# Minibinder variants against a putative zinc ribbon domain-containing protein

Target, putative zinc ribbon domain-containing protein: MDNTQMKFCQSCAMPLESEELQGTNADGSRNGDYCHYCFVNGNFAKEETMEEMIESCVPFVSKGNPWPDEETARKSMLELFPQLKRWKK

Starting minibinder: SKSLAELRRELLRAMREVTDYLMRKNGISPDNARAERATRFALATIYLLGDFALIDAAMEAYRGDPEMVRLLSDFKRVMRETLELRRALQ

In silico complex, binder last:
């Protein structure tokens, strides 16, 4: 579980393959829950709702990626993201 | 039989191969970290949902591109093996 478990960013689902991809706390230490694009110096880099993040990602995800279309991409993210720590209520 | 550590490496490799192919196919620079992140994010989403129907739909959508189909099929195989082993170790 521990050393063999693949960790994923709890904001955007990106795989956290190394410490360098991890976010940073306010004191500069690594935060293993988030990637360095989402969590910088103890804060989320962008103030946004889950829905806003999903909508901003849809054009990138559907363009030249494995999803058949934007609607499918949106539905999948709406299913997954509420399970991530940042968005879980 | 493979260990979780071996399957983790295979899964990451399979994701990277799909990502690299998609970026090349669409003329996206390998230095474009945002595009690379978005593609890996999509593959991670399929894996985390365990949605084999979605990966099958993706393979059908790419039916005209045999290389993409092969890469997605490999990702699907490793995804299945990983999820099955993780469940067995629960």
């Amino acid at each position: 579980m521990d050393n063999t478990q693949m960790k994923f960013c709890q904001s955007c689902a990106m795989p956290l393959e190394s410490e360098e991809l991890q976010g940073t706390n306010a004191d500069g230490s690594r935060n293993g829950d988030y990637c360095h694009y989402c969590f910088v110096n103890g804060n989320f880099a962008k103030e946004e709702t889950m829905e806003e993040m999903i909508e901003s990602c849809v054009p990138f995800v559907s363009k030249g990626n494995p999803w058949p279309d934007e609607e499918t991409a949106r539905k999948s993210m709406l299913e997954l993201f509420p399970q991530l720590k940042r968005w879980k209520k | 039989s493979k260990s979780l550590a071996e399957l983790r490496r295979e899964l990451l490799r399979a994701m990277r191969e799909v990502t690299d192919y998609l970026m090349r196919k669409n003329g996206i620079s390998p230095d474009n970290a945002r595009a690379e992140r978005a593609t890996r994010f999509a593959l991670a989403t399929i894996y985390l949902l365990g949605d084999f129907a979605l990966i099958d739909a993706a393979m059908e959508a790419y039916r005209g591109d045999p290389e993409m189909v092969r890469l997605l099929s490999d990702f699907k195989r490793v995804m299945r093996e990983t999820l099955e082993l993780r469940r067995a170790l629960q």

All structures and binding effects described here were computed, and would need to be confirmed by experiment.

1. The substitution L12F, in the binder's first helix, left predicted affinity about the same. L12 had rested against target M6 and E17, while the phenylalanine kept E17 and exchanged M6 for target F8 and P15. Binder M15 also reached those two residues, but binder A42 lost target P66. The larger hydrophobic side chain seemed to redistribute contacts without a net benefit, and the starting design remained the best design so far.

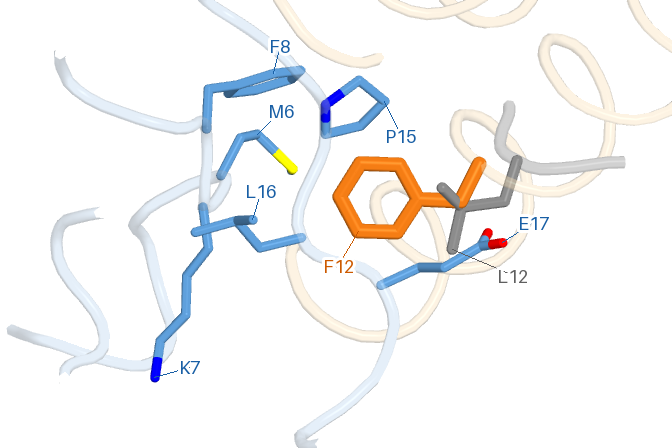
L12F is shown near target M6, F8, P15 and E17, with the old side chain in gray, the new one in orange and target residues in blue. Here and below, any dashes link polar atoms that lie close in one sampled model; the discussion ignores those that don't recur across predictions.

2. With A42Y/T45L, both in helix 2, computed binding went down. Binder A42 had sat against target P66 and W67; the tyrosine kept W67, reached target V61 and P68, and hydrogen-bonded to target S76. At binder position 45, leucine retained target L80 but traded W67 and S76 for M77. The added bulk may have kept the helix from seating well despite the new hydrogen bond, although the two effects could not be separated. Neither substitution was kept.

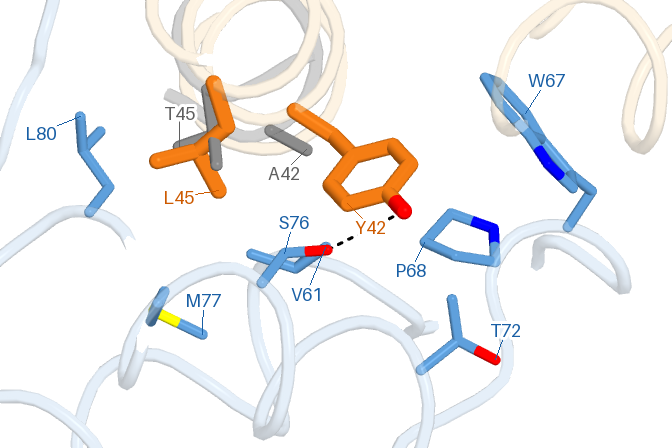
A42Y/T45L is shown with target V61, W67, P68, S76, M77 and L80.

3. R37M, in helix 2, gave a much higher predicted affinity. The arginine had lain against target M14 and Y37, whereas the methionine contacted target C12 and Y37. A flexible, uncharged side chain probably suited this sulfur-rich, aromatic patch better than a charge with no salt-bridge partner. Elsewhere, binder L22 gained target P66, and binder R34 formed a salt bridge with target E48, though it also came near the like charge of target K46. This variant became the best design so far.

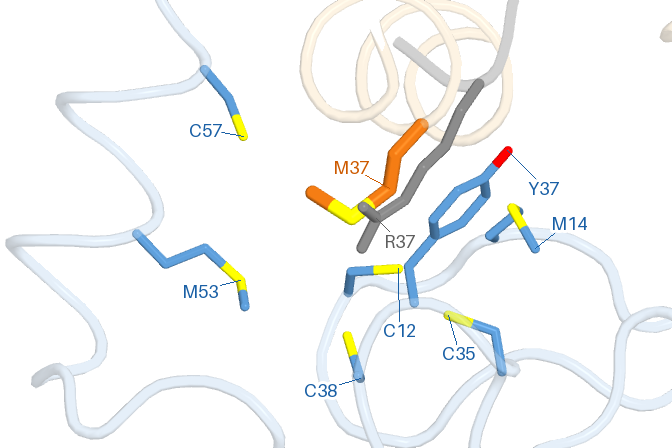
R37M is shown among target C12, M14, C35, Y37 and M53.

4. Computed binding fell sharply with A44Y, also in helix 2. The alanine had fitted against target F8 and P15, but the tyrosine could not be placed reliably, so there were no new contacts to interpret. A plausible reading is that the space beside those two target rings accommodated a methyl group and had no room for a large aromatic side chain. Alanine was retained.

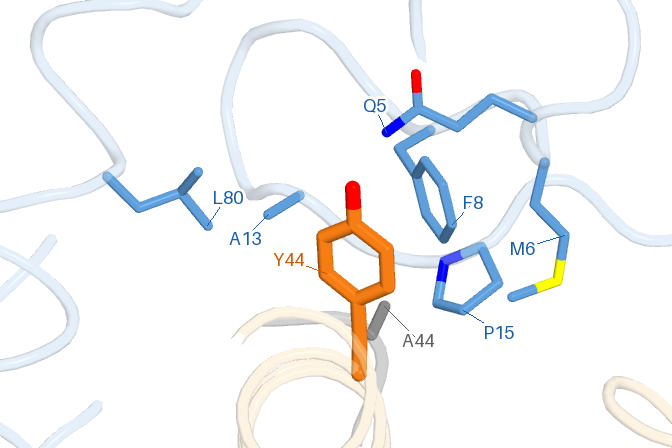
A44Y is shown with target M6, F8, A13, P15 and L80.

5. The pair L22A/S29P, in helix 1 and the following loop, was expected to reduce affinity greatly. Binder L22 had covered target N65 and P66, while the alanine met only target G64. Nearby, binder N26 lost its hydrogen bond to target N65 and made one to the backbone of target K63. Binder position 29 had no stable contact as either serine or proline. Loss of the leucine's cover over the target loop was a likely cause, but this variant alone could not exclude an effect of proline on the binder's backbone. The pair was dropped.

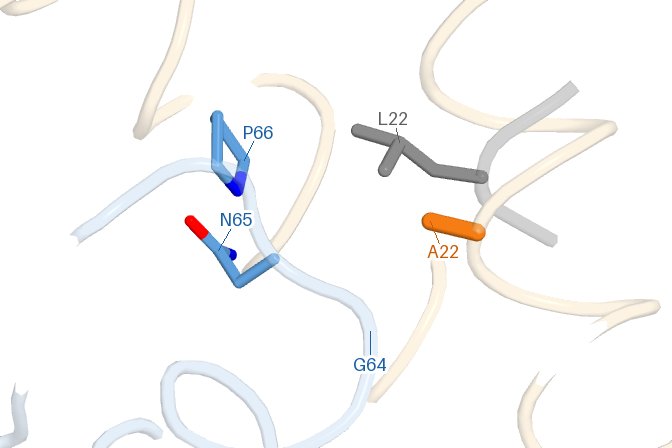
L22A is shown beside target G64, N65 and P66.

6. Predicted affinity was lower for E36Y, in helix 2. The glutamate had hydrogen-bonded to target Y37, and the new tyrosine simply leaned against that residue. Binder T39 also lost a hydrogen bond to target N65 and binder A42 lost target V61, while binder Y62 gained a bond to the backbone of target N65. Contact between the rings apparently did not make up for the lost interactions, and E36 stayed.

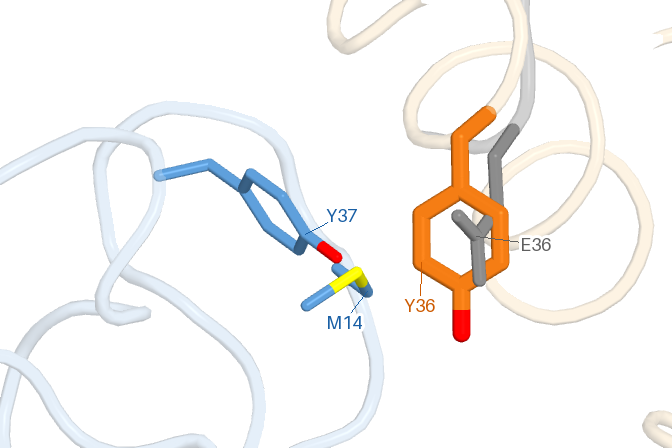
E36Y is shown next to target M14 and Y37.

7. F41G/Y62W, in helices 2 and 3, was expected to enhance affinity. Binder F41 had made extensive contact with target C12, A13, M14, C57, M77 and F81, and the glycine only grazed C12, A13 and M14. At binder position 62, tryptophan preserved the tyrosine's hydrogen bond to the backbone of target G64. Binder E36 settled against target Y37, and binder M37 reached target M53. Removing so much hydrophobic contact is usually costly, as is putting glycine in a helix, so the contacts did not readily explain the result. The phenylalanine may have been crowded, or the tryptophan may have supplied the gain. Both substitutions joined R37M in the best design so far.

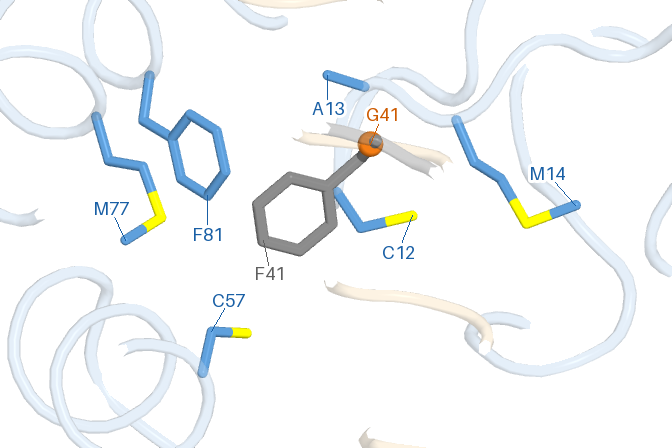
F41G is shown with target C12, A13, M14, C57, M77 and F81.

8. After I55V, in helix 3, computed binding went down. Neither side chain had a stable contact with the target, so direct contacts offered no explanation. Farther away, binder R34 lost its salt bridge with target E48 and met target S56 and F60 instead, while binder E36 lost its hydrogen bond to target Y37. The shorter side chain may have altered how the binder's helices fitted together. Isoleucine was kept.

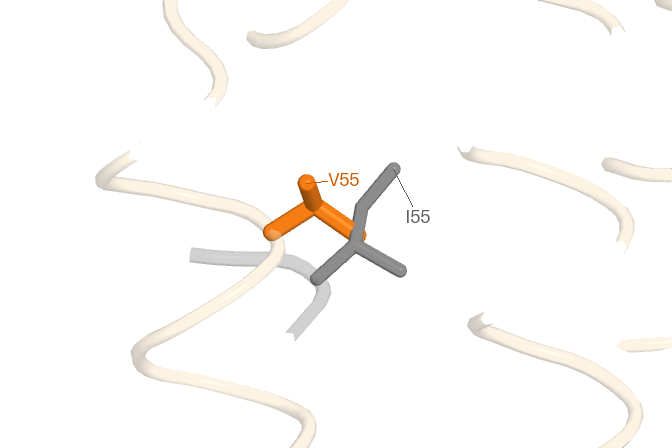
I55V is shown with no target residue close enough to be drawn.

9. The variant N32V/A42L, which changed the loop before helix 2 and the helix itself, had a much lower predicted affinity. Binder position 32 only brushed target F60 in either form. Binder A42 had nestled against target V61, P66 and W67, and the leucine exchanged P66 for M77. Binder L22 also lost target P66, and binder N26 lost target N65. As in the variant containing A42Y, a larger residue at position 42 may have disturbed the fit against this target loop, though neither variant tested that position alone. The pair was not carried forward.

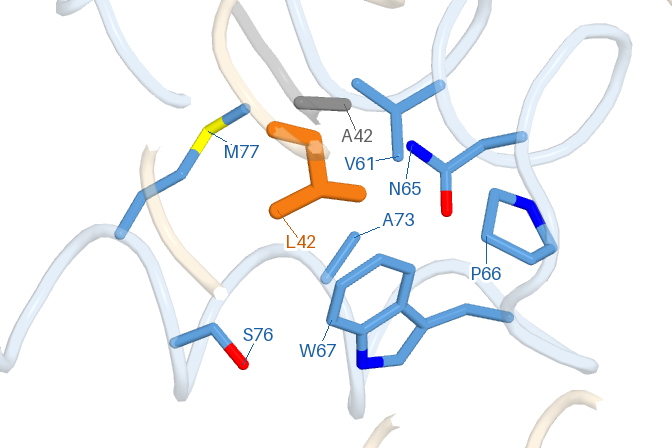
A42L is shown among target V61, N65, P66, W67 and M77.

10. On its own, the loop substitution S29P made no appreciable difference to computed binding. Neither residue held a lasting contact with the target, and the only gain elsewhere was between binder R34 and target F60. This tolerance pointed to L22A as the likely source of the large loss in variant 5, with the caution that the binder had since acquired F41G/Y62W. The best design so far kept its serine.

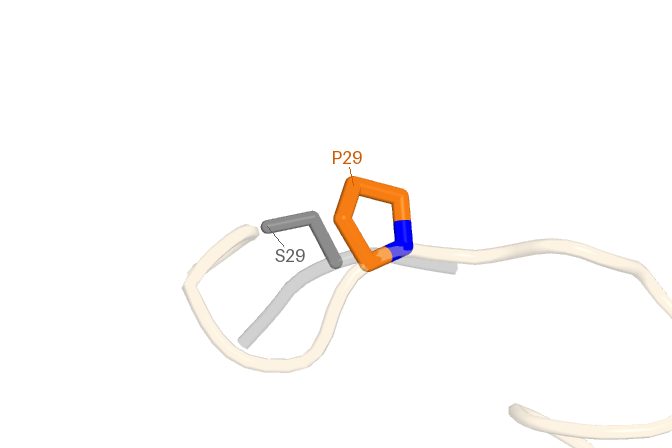
S29P is shown without target residues, as none lay near enough to be drawn.

11. Predicted affinity was essentially unchanged by T39L, in helix 2. The threonine had made only glancing contact with target F60 and V61, while the leucine lay more fully against target V61 and N65. At the same time, binder N26 lost its contact with target N65. One contact may simply have replaced another, and the substitution was not adopted.

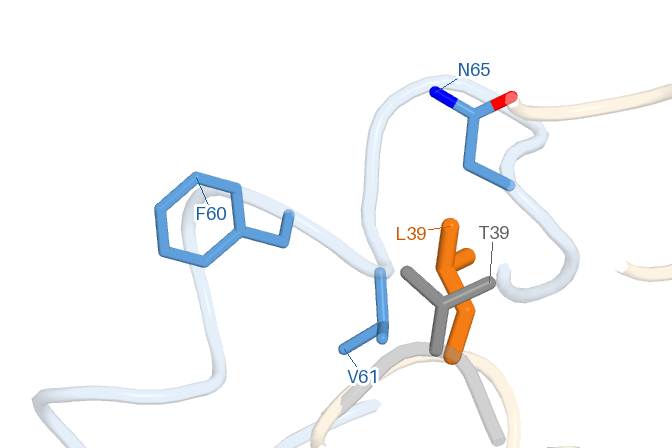
T39L is shown with target F60, V61 and N65.

12. L12D/M15Q, both in helix 1, lowered predicted affinity. Binder L12 had contacted target M6, P15 and E17; the aspartate kept only E17, bringing two negative charges together. Binder M15 had been in light contact with target F8 and P15, and the glutamine rested on P15. Charge repulsion and lost hydrophobic contact at position 12 were a reasonable explanation, consistent with the earlier tolerance of phenylalanine, but M15Q may also have contributed. Both were set aside.

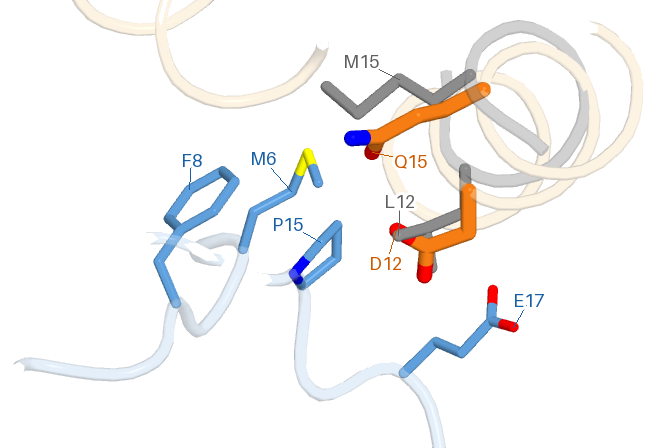
L12D/M15Q is shown near target M6, F8, P15 and E17.

13. R40V, in helix 2, was expected to reduce affinity. The arginine had run alongside target M14, and the valine contacted target P15 instead. Binder E36 no longer lay against target Y37, and the salt bridge between binder R34 and target E48 disappeared. A short, branched side chain, which is also less favorable in a helix, may have supported this part of the interface less well than the long arginine. R40 remained in place.

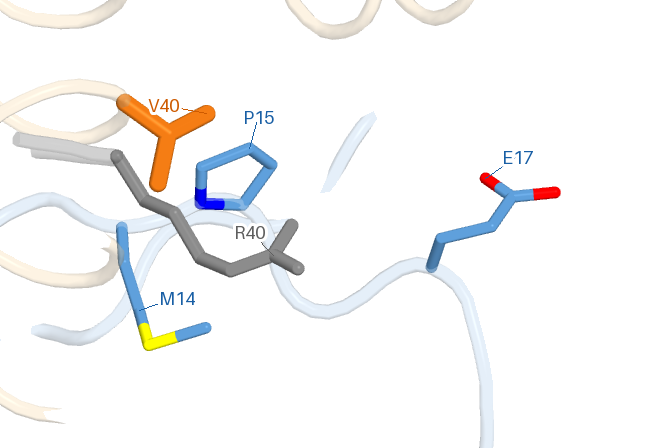
R40V is shown beside target M14, P15 and E17.

14. Computed binding went down for A38M/R86G, in helices 2 and 4. The methionine kept the alanine's contact with target C57 and added target F60, while binder position 86 had no stable contact before or after. However, binder N26 lost its hold on target N65, and binder R34 its salt bridge with target E48. Extra bulk at position 38 could have displaced these interactions, or glycine could have weakened helix 4. Neither substitution was retained.

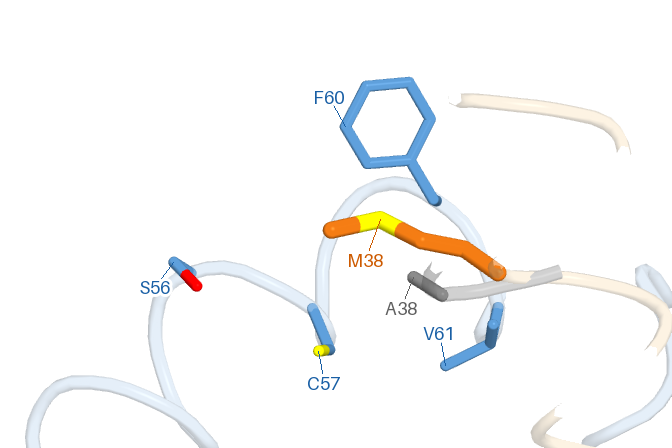
A38M is shown with target S56, C57, F60 and V61.

15. With I46A, in helix 2, predicted affinity was higher. The isoleucine had contacted target P66 and W67, and the alanine kept only W67. Binder N26 moved its hydrogen bond from target N65 to the backbone of target G64, and binder M37 gained target M14. Binder R34 met target F60 and was no longer near the like charge of target K46. The smaller side chain may have let the helix settle more comfortably against the target's proline and tryptophan. I46A was added to the best design so far.

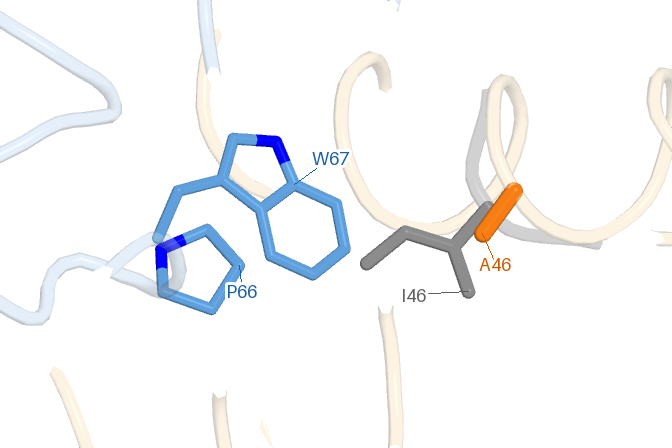
I46A is shown next to target P66 and W67.

16. The charge reversal R86E, in helix 4, left computed binding about where it had been. The arginine had no persistent target contact, and the glutamate only skimmed target M6. Charge probably mattered little at this peripheral position, and the substitution was not kept.

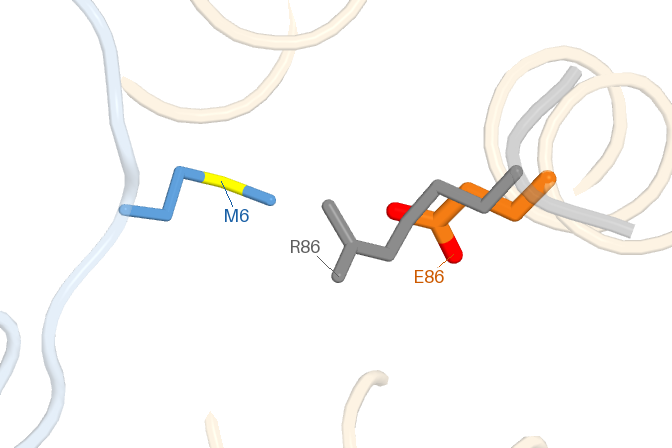
R86E is shown with target M6.

17. A57L, in helix 3, was expected to have little effect on affinity. The alanine had rested against target P68, whereas the leucine made only a marginal contact with target T72. There appeared to be room for the larger residue but little for it to gain, so alanine stayed.

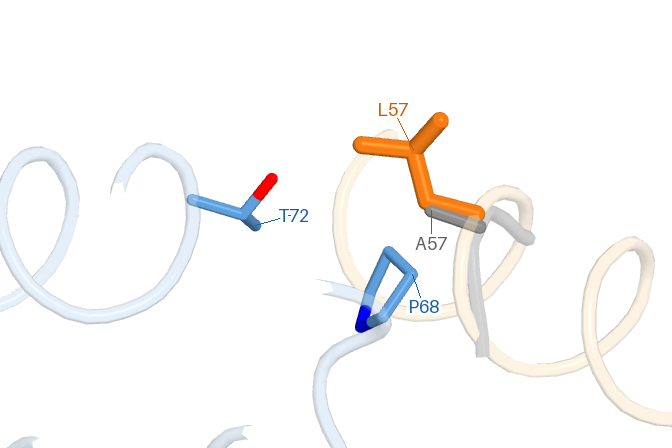
A57L is shown near target P68 and T72.

The best design overall was variant 15, which carried R37M/F41G/I46A/Y62W. Its predicted affinity was much higher than that of the starting design, and its interface was modelled with confidence.

Final sequence: SKSLAELRRELLRAMREVTDYLMRKNGISPDNARAEMATRGALATAYLLGDFALIDAAMEAWRGDPEMVRLLSDFKRVMRETLELRRALQ

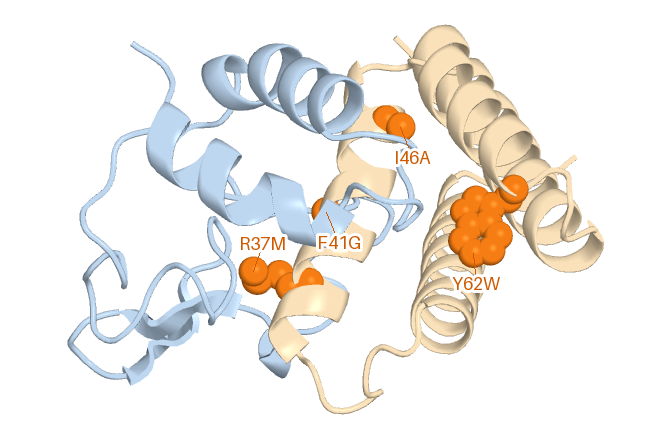
The whole final complex is shown with the target in pale blue, the binder in pale orange and the side chains that differ from the start as orange spheres.

The predictions favored a largely hydrophobic helix 2 with small side chains at its closest approaches to the target. The clearest single gain came from methionine in place of arginine at binder position 37, against target C12, M14 and Y37. Alanine was preferred at binder position 44, facing target F8, and at 46, facing target W67. Alanine at 38 and 42 and glycine at 41 fitted the same pattern, although that evidence came only from paired substitutions. Binder T45, L48 and L49 covered the target helix around L80 in the final model, but none was varied alone.

Around this core, the predictions favored a hydrophobic residue at binder position 12, leucine at 22 over target N65 and P66, and isoleucine at 55. Among polar residues, they preferred glutamate to tyrosine at binder position 36 and arginine to valine at 40. In the final model, binder R16 and R40 formed salt bridges with target E17, while binder N26 and W62 hydrogen-bonded to the backbone of target G64. Binder positions 29, 39, 57 and 86 tolerated the single substitutions tried without benefit. The changes to avoid, on these predictions, were a bulky residue at binder position 44 and, less certainly, bulk at 38 or 42, a shortened side chain at 22, and a negative charge beside target E17.